# A nanobody against the plasmid stabilization protein ParE

The target is the plasmid stabilization system protein ParE from Brevundimonas.

Target sequence: MKVRLSAQARTDLLGHIAWLDDRSPSAADRAEAAIYLAIDLLTLFPLSGSSCADSTRQFPVRFGRDGYVLRYQVMPDHLLVRRIFHSRQERD

Starting nanobody, numbered sequentially along the chain: QVQLQESGGGLVQPGGSLRLSCAASGRIDGYYAMSWFRQAPGKEREFVAVAFWDDGNTFYADSVQGRFTVSRDDAKNTVYLQMNSLKPEDTAVYYCAILIRRGRFRSEVYWGQGTQVTVSS

Computed backbone of the complex, before any changes:
Amino acid sequence: MKVRLSAQARTDLLGHIAWLDDRSPSAADRAEAAIYLAIDLLTLFPLSGSSCADSTRQFPVRFGRDGYVLRYQVMPDHLLVRRIFHSRQERD
Amino acid sequence: QVQLQESGGGLVQPGGSLRLSCAASGRIDGYYAMSWFRQAPGKEREFVAVAFWDDGNTFYADSVQGRFTVSRDDAKNTVYLQMNSLKPEDTAVYYCAILIRRGRFRSEVYWGQGTQVTVSS
């Protein structure tokens, strides 16, 4: 299954990685790897995350004391990552 | 370049327990996630549990949450699945997989051969 990140999810990812890179380049590398490994798992098994409203799902990615939540949707021919929230970020 | 071997499957009565092992051999350099999947007869393969290289970063399918525990032994390159309170619907072939990110744009997936778990009275 192919994966696509929405424009907002790409912006989310870049923001999170830039924030970490400014503080610790090695932490930024590890966080990016964890996020993409989770996406890889979801492209193989799209129903692995927990169901949410509006036909979306979420998959948590913990990283140290912080973490991220991938909000995604399973489309007929691809997985659409809609958002990548930080764990302390309010989510609708 | 990575080979996975599952073990520990078998026949068990409802309410029983089993512990599966997945030993990885070969080069595991990079960031990785070791996962368990299962496939029941006539059904699609489904996610069970995942453990990332970072301690405490685990996630479980809703159907097994609270009953199954994934853990790993980095010294042995081995991941375990402790399955408690087993039910007939847990009957499946269980597969181990490792997802490895060897660089910013390179990822690999390796699969084991599977081990049968049968829960029946």

Every structure and binding effect described here is predicted by computation, not measured.

Step 1. The change p.Asp54Val, in CDR2, leaves predicted binding about the same. Asp54 hydrogen-bonds to the backbone of target Gly64, whereas valine rests against target Arg30. Binder Phe37 and Asp55 gain contacts, but binder Trp53 loses its hold on target Arg30, Ala33 and Ala34. Gains and losses seem to cancel, and the starting design remains the incumbent.

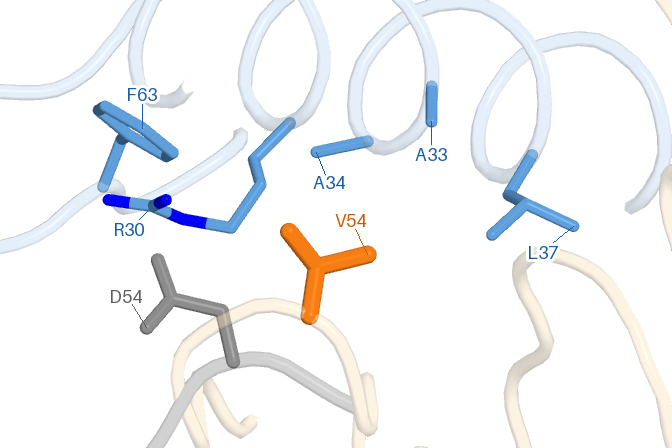
Binder p.Asp54Val near target Arg30, Ala33 and Ala34, with the old binder superposed on the new pose, the old side chain gray, the new one orange and target residues blue. Here and below, any dashes link polar atoms that lie close in one sampled model; the description keeps to bonds found in a majority of the models.

Step 2. With p.Arg101Leu in CDR3, the design outperforms the incumbent in silico and replaces it. Arginine lies along target Ala33, Tyr36 and Leu37 and forms a salt bridge with Asp40. Leucine gives up the bridge but still covers Ala33 and Leu37, while binder Arg104 gains a hydrogen bond to Tyr36. This largely nonpolar stretch of helix may be better served by a hydrocarbon side chain than by a charge that is costly to strip of water.

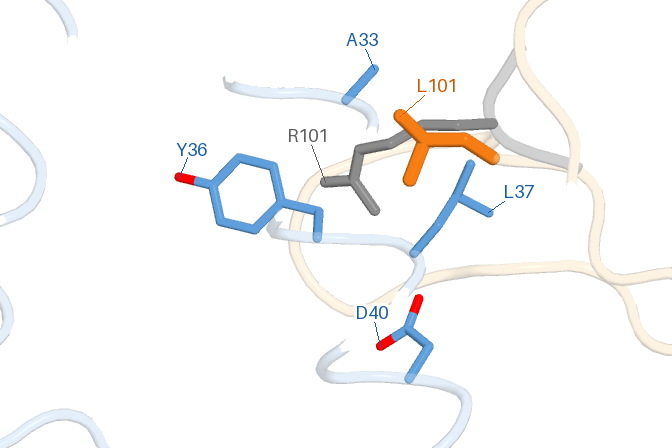
Binder p.Arg101Leu beside target Ala33, Tyr36, Leu37 and Asp40.

Step 3. Also in CDR3, p.Leu99Asn is expected to hurt and is discarded. Leucine sits against target Asp40 and Leu41, which the shorter, polar asparagine only grazes. Binder Ser107 also loses its backbone hydrogen bond to Asp40, suggesting that Leu99 helps seat the rest of the loop.

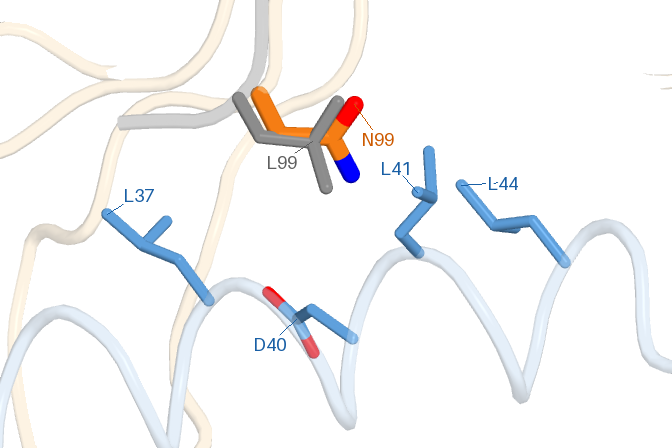
Binder p.Leu99Asn among target Leu37, Asp40, Leu41 and Leu44.

Step 4. The change p.Asp54Val returns, now alongside Leu101, and predicted binding is stronger. Neither aspartate nor valine holds a steady target contact in this comparison, although binder Phe52 regains a contact with target Ala38 that was lost in step 2. The contacts offer little further explanation, but the contrast with step 1 shows that a change can depend on its background. Val54 joins the incumbent.

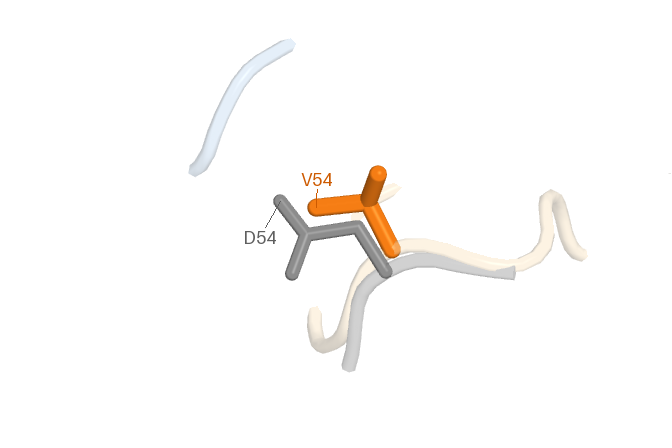
Binder p.Asp54Val, with no target residue near enough to draw.

Step 5. Introducing p.Arg104Pro into CDR3 makes no appreciable difference in silico, so the incumbent stands. Arginine both touches and hydrogen-bonds to target Tyr36, and proline keeps only the nonpolar contact. The hydrogen bond appears dispensable, or perhaps a stiffer loop compensates for it.

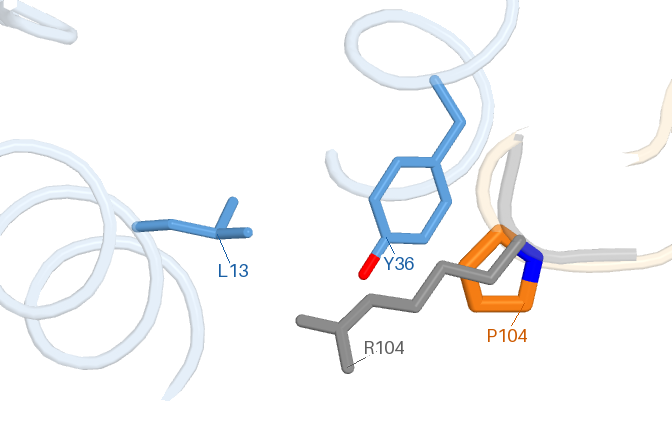
Binder p.Arg104Pro with target Leu13 and Tyr36.

Step 6. Predicted binding is much weaker with p.Phe105Tyr, and this CDR3 change is dropped. In the incumbent, phenylalanine nestles among target Val3 and Leu5, on a strand, and Tyr36 and Ile39, on the helix. Tyrosine makes no lasting contact, and binder Arg104 lets go of Tyr36 too. This hydrophobic site probably has neither room nor a partner for the added hydroxyl.

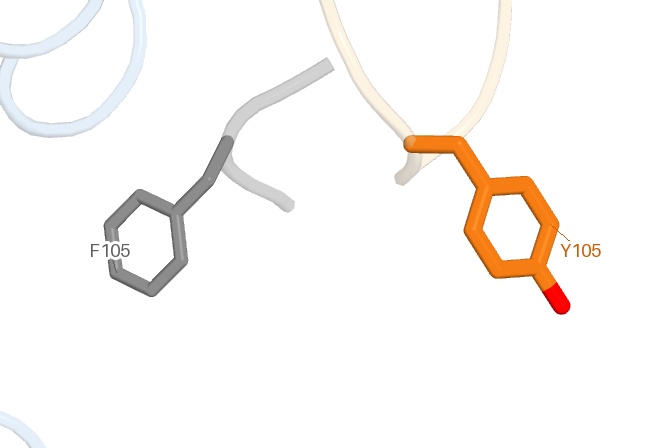
Binder p.Phe105Tyr, with the old binder superposed on the new pose and no target residue near enough to draw.

Step 7. The CDR3 variant p.Leu101Thr underperforms badly in silico and is set aside. By this stage Leu101 spans target Ala33, Tyr36 and Leu37. Threonine retains Ala33 and Leu37 but misses Tyr36. Its shorter reach and its hydroxyl are both plausible liabilities on a nonpolar surface.

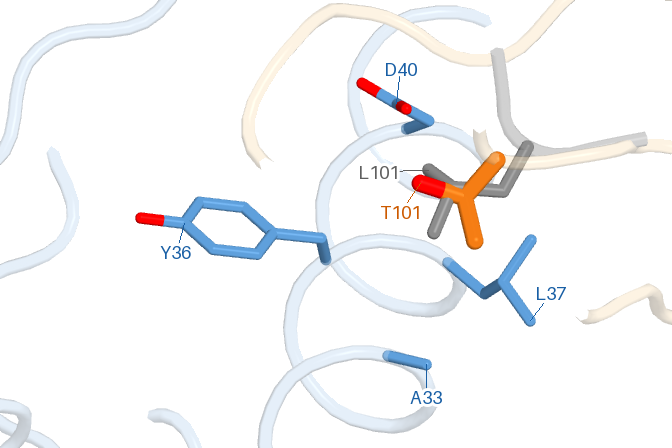
Binder p.Leu101Thr beside target Ala33, Tyr36, Leu37 and Asp40.

Step 8. At the same position, p.Leu101Val is expected to hurt greatly, so leucine stays. Valine keeps only the contact with target Leu37. Since valine is shaped like threonine but has no hydroxyl, polarity alone cannot explain both results. A short side chain that branches next to the backbone seems unable to cover this patch.

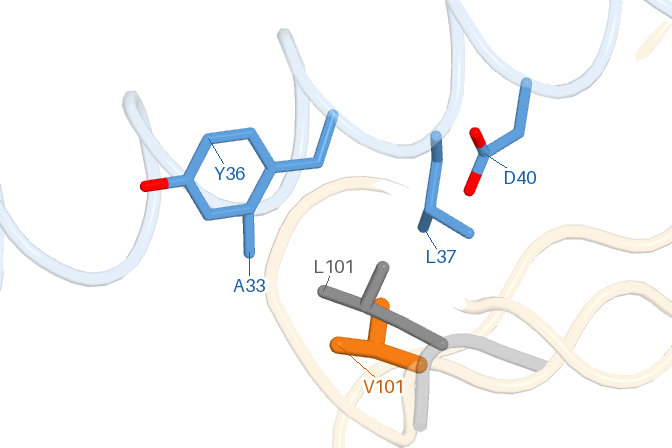
Binder p.Leu101Val beside target Ala33, Tyr36, Leu37 and Asp40.

Step 9. The change p.Leu99Glu makes predicted binding far weaker and is not kept. Leucine contacts target Asp40, Leu41 and Leu44, whereas glutamate turns to Leu37 and brings its negative charge close to that of Asp40. The backbone hydrogen bond from binder Ser107 to Asp40 disappears again. Repulsion probably compounds the loss of nonpolar contact.

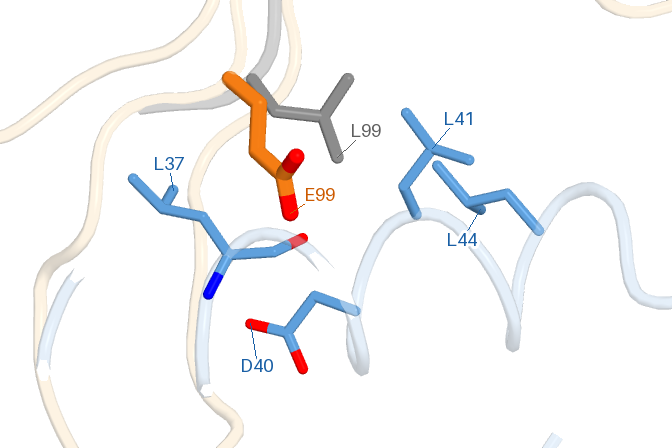
Binder p.Leu99Glu among target Leu37, Asp40, Leu41 and Leu44.

Step 10. In CDR2, p.Thr58Asp is neutral in silico, and the incumbent is unchanged. Neither residue engages the target consistently, which may be why a negative charge is tolerated here.

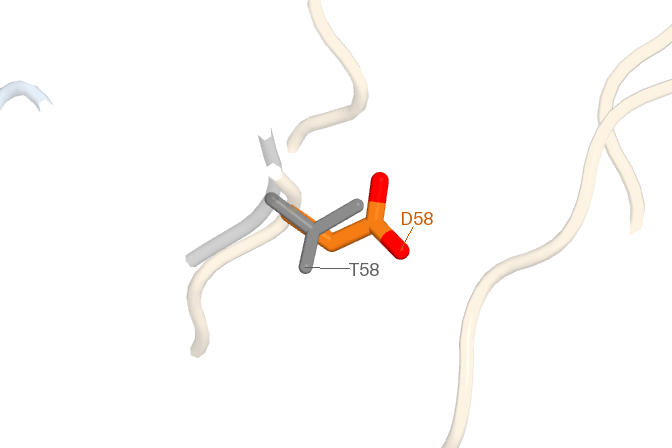
Binder p.Thr58Asp, with no target residue near enough to draw.

Step 11. A design carrying p.Leu99Val strongly underperforms the incumbent in silico and goes no further. Valine merely brushes target Leu37, Leu41 and Leu44. Binder Phe105 loses target Leu5, and binder Ser107 loses its backbone hydrogen bond to Asp40. Taken with asparagine and glutamate, this suggests that position 99 needs leucine's reach as well as its nonpolar character.

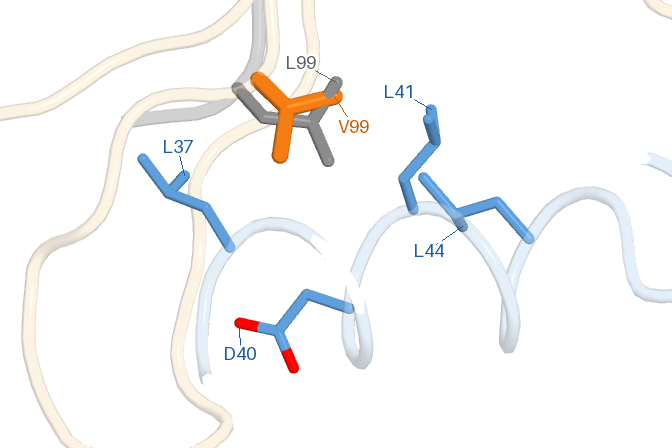
Binder p.Leu99Val among target Leu37, Asp40, Leu41 and Leu44.

Step 12. Together, p.Asn57Gly in CDR2 and p.Arg104Pro in CDR3 are expected to help, and both enter the incumbent. Glycine gives up the asparagine's hydrogen bond to the backbone of target Arg62 and scarcely meets that residue. Proline again keeps contact with target Tyr36 without a hydrogen bond. Because proline alone was neutral in step 5, the gain points to Gly57, at least in combination with Pro104. The contacts do not explain it, though glycine might let CDR2 turn more easily.

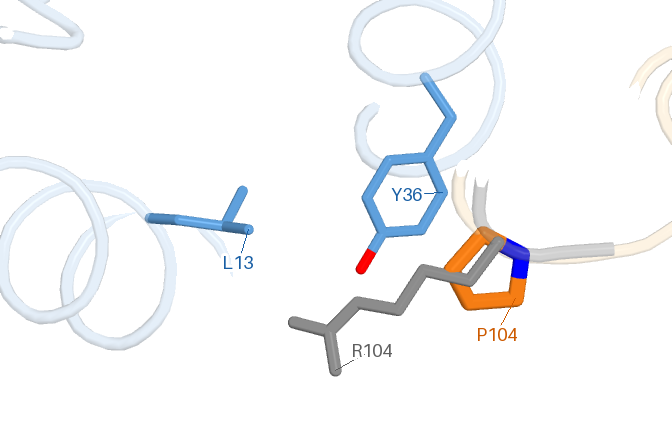
Binder p.Arg104Pro, one of the changes in this step, with target Leu13 and Tyr36.

Step 13. The combination of p.Tyr32Arg in CDR1, p.Asp55Gly in CDR2, and p.Ile100Leu and p.Phe105Val in CDR3 gives much weaker predicted binding and is rejected. Binder positions 32 and 100 only skim target Leu37, before and after. Gly55 forfeits the aspartate's contact with target Phe63 and its hydrogen bond to the Gly64 backbone. Val105 leaves the hydrophobic site that phenylalanine filled, and binder Leu101 and Pro104 both lose target Tyr36. Step 6 makes the loss of Phe105 a likely contributor, but no single change is isolated.

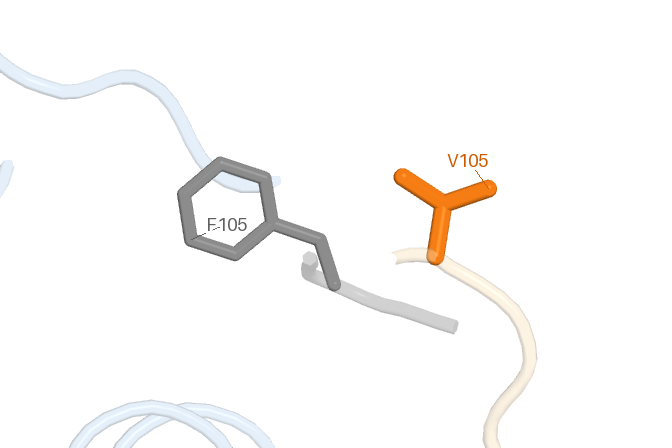
Binder p.Phe105Val, with the old binder superposed on the new pose and no target residue near enough to draw.

Step 14. Combining p.Phe52Tyr in CDR2 with p.Leu99Gly, p.Pro104Ser and p.Ser107Gly in CDR3 is expected to hurt severely, and none is retained. The binder shifts on the target. Where Phe52 covered target Leu37 and Ala38, tyrosine lies against Leu41, Ser48 and Phe59, hydrogen-bonding to Ser48 and the Phe45 backbone. The smaller CDR3 residues surrender their hold on target Tyr36, Asp40 and Leu41, and binder Tyr31 leaves target Asp29 and Arg30. The new hydrogen bonds apparently cannot make up for these losses, although blame cannot be assigned to any one change.

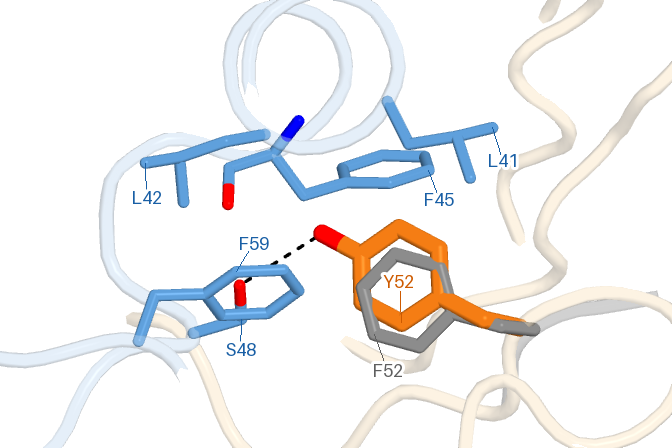
Binder p.Phe52Tyr with target Leu41, Phe45, Ser48 and Phe59, the old binder superposed on the new pose.

Step 15. With p.Tyr32Gln in CDR1, p.Asp55Gly in CDR2, and p.Arg106Asn and p.Glu108Asp in CDR3, the design outperforms the incumbent in silico and takes its place. Asn106 forms a backbone hydrogen bond to target Asp40, which arginine hardly approached. Gln32 stays marginal to target Leu37, position 108 stays clear of the target, and Gly55 again releases target Phe63 and Gly64. Elsewhere, binder Phe47 trades target Leu41 for Phe45, binder Phe52 reaches target Phe59, and binder Leu99 regains Leu44. Better engagement of Asp40 is a plausible reason for the gain, but the credit belongs to the set.

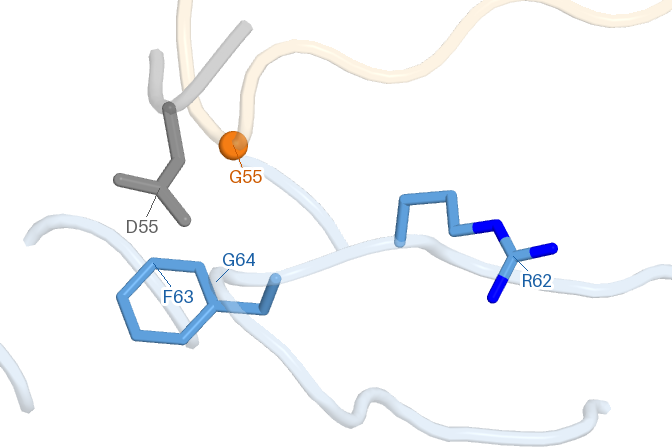
Binder p.Asp55Gly beside target Arg62, Phe63 and Gly64.

Step 16. Under p.Ser107Ala, in CDR3, predicted binding is far weaker, so serine is kept. Serine hydrogen-bonds to target Asp40 through both its side chain and its backbone. Alanine still touches Asp40 but makes neither bond. Binder Asn106 loses its own bond to Asp40, and binder Leu99 slips off target Leu44. The hydroxyl seems to organize the loop around the carboxylate.

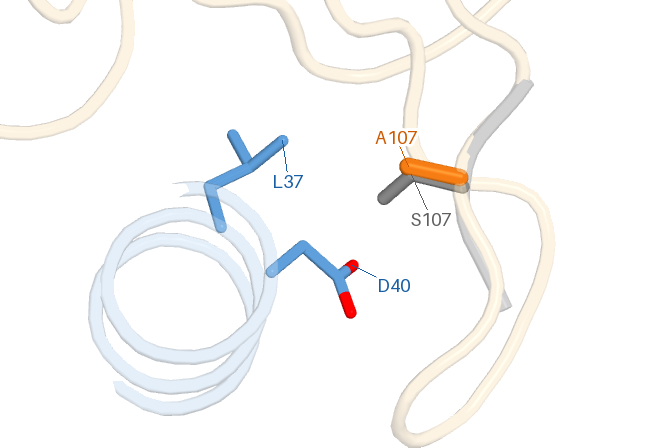
Binder p.Ser107Ala near target Leu37 and Asp40.

Step 17. The CDR1 change p.Ser35Met performs on a par with the incumbent in silico and is not adopted. Methionine reaches target Leu41 and Phe45, which serine only skirts, and binder Phe47 recovers Leu41. The extra contact brings no evident benefit, perhaps because fitting a long, flexible side chain has its own cost.

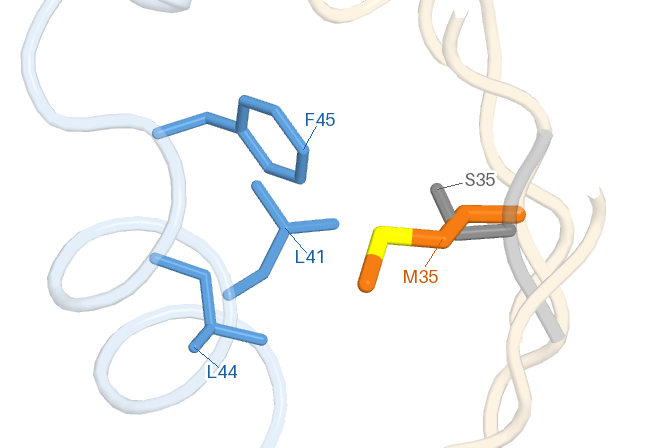
Binder p.Ser35Met near target Leu41, Leu44 and Phe45.

Step 18. In CDR3, p.Pro104Gly underperforms in silico, leaving the incumbent in place. Proline leans on target Tyr36, while glycine makes only a glancing approach, and binder Asn106 loses its backbone hydrogen bond to Asp40. Arginine and proline both offer Tyr36 a surface to rest against. Glycine offers almost none and may also loosen the loop.

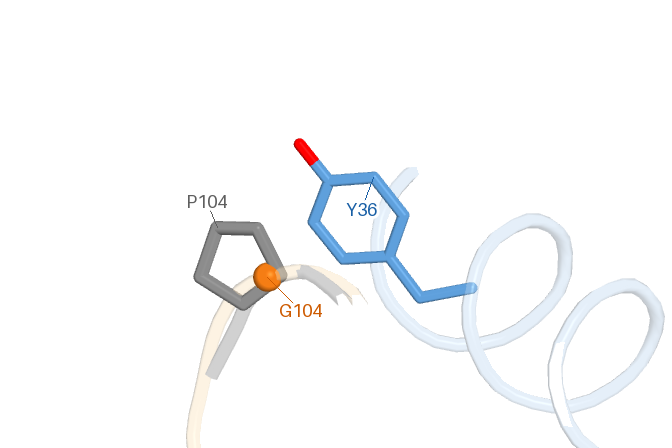
Binder p.Pro104Gly beside target Tyr36.

Step 19. The CDR3 change p.Phe105Ser is expected to hurt substantially and is discarded. Serine has only faint contact with target Val3, Tyr36 and Asp40, in place of the ring's fit among Val3, Leu5, Tyr36 and Ile39. With tyrosine also disfavored, the site appears to require a side chain that is both large and free of polar groups.

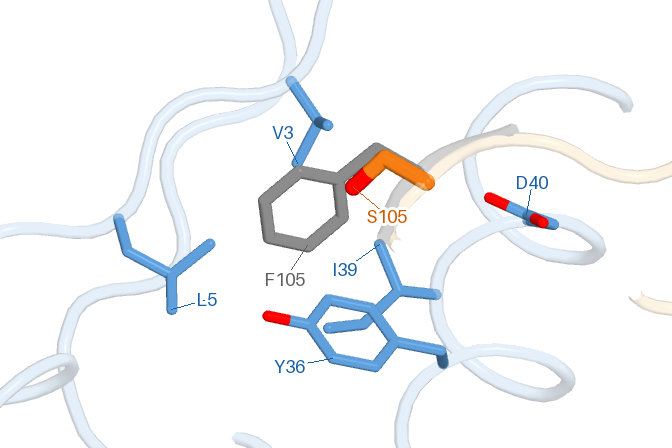
Binder p.Phe105Ser with target Val3, Leu5, Tyr36, Ile39 and Asp40.

The best design overall is the incumbent from step 15. It carries p.Tyr32Gln, p.Asp54Val, p.Asp55Gly, p.Asn57Gly, p.Arg101Leu, p.Arg104Pro, p.Arg106Asn and p.Glu108Asp. Its predicted binding is much stronger than that of the starting nanobody, and its interface is modelled with confidence.

Final sequence: QVQLQESGGGLVQPGGSLRLSCAASGRIDGYQAMSWFRQAPGKEREFVAVAFWVGGGTFYADSVQGRFTVSRDDAKNTVYLQMNSLKPEDTAVYYCAILILRGPFNSDVYWGQGTQVTVSS

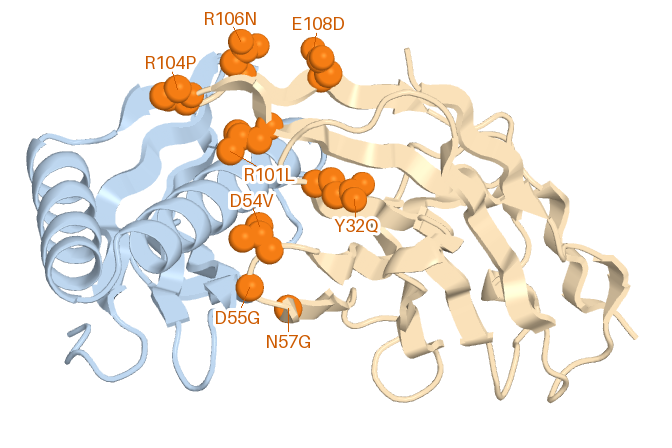
The final complex, with the target pale blue, the binder pale orange and side chains that differ from the start as orange spheres.

For this target, the predictions favor a CDR3 that covers the nonpolar face of the ParE helix and hydrogen-bonds to its Asp40. Binder position 99 prefers leucine against target Asp40, Leu41 and Leu44, and position 101 prefers leucine across Ala33, Tyr36 and Leu37. Position 105 calls for phenylalanine among target Val3, Leu5, Tyr36 and Ile39, and position 104 for a residue such as proline that rests on Tyr36. Target Asp40 is best met by the hydroxyl of binder Ser107 and the backbone at 106 and 107, while the salt bridge from position 101 is expendable.

Around this core in the final model, binder Tyr31 and Val54 cover the helix near target Arg30 and Ala33, and binder Phe52 lies on Leu37 and Ala38. Framework residues Phe37, Phe47 and Trp111 contact the target around Leu44 and Phe45. These supporting contacts are less thoroughly tested, but hydrogen bonds from CDR2 to the backbone of target Arg62 and Gly64 appear unnecessary.

The predictions argue against shorter or polar replacements for Leu99 and Leu101, a negative charge at 99 beside target Asp40, a smaller or hydroxyl-bearing residue at 105, glycine at 104, and removal of the Ser107 hydroxyl.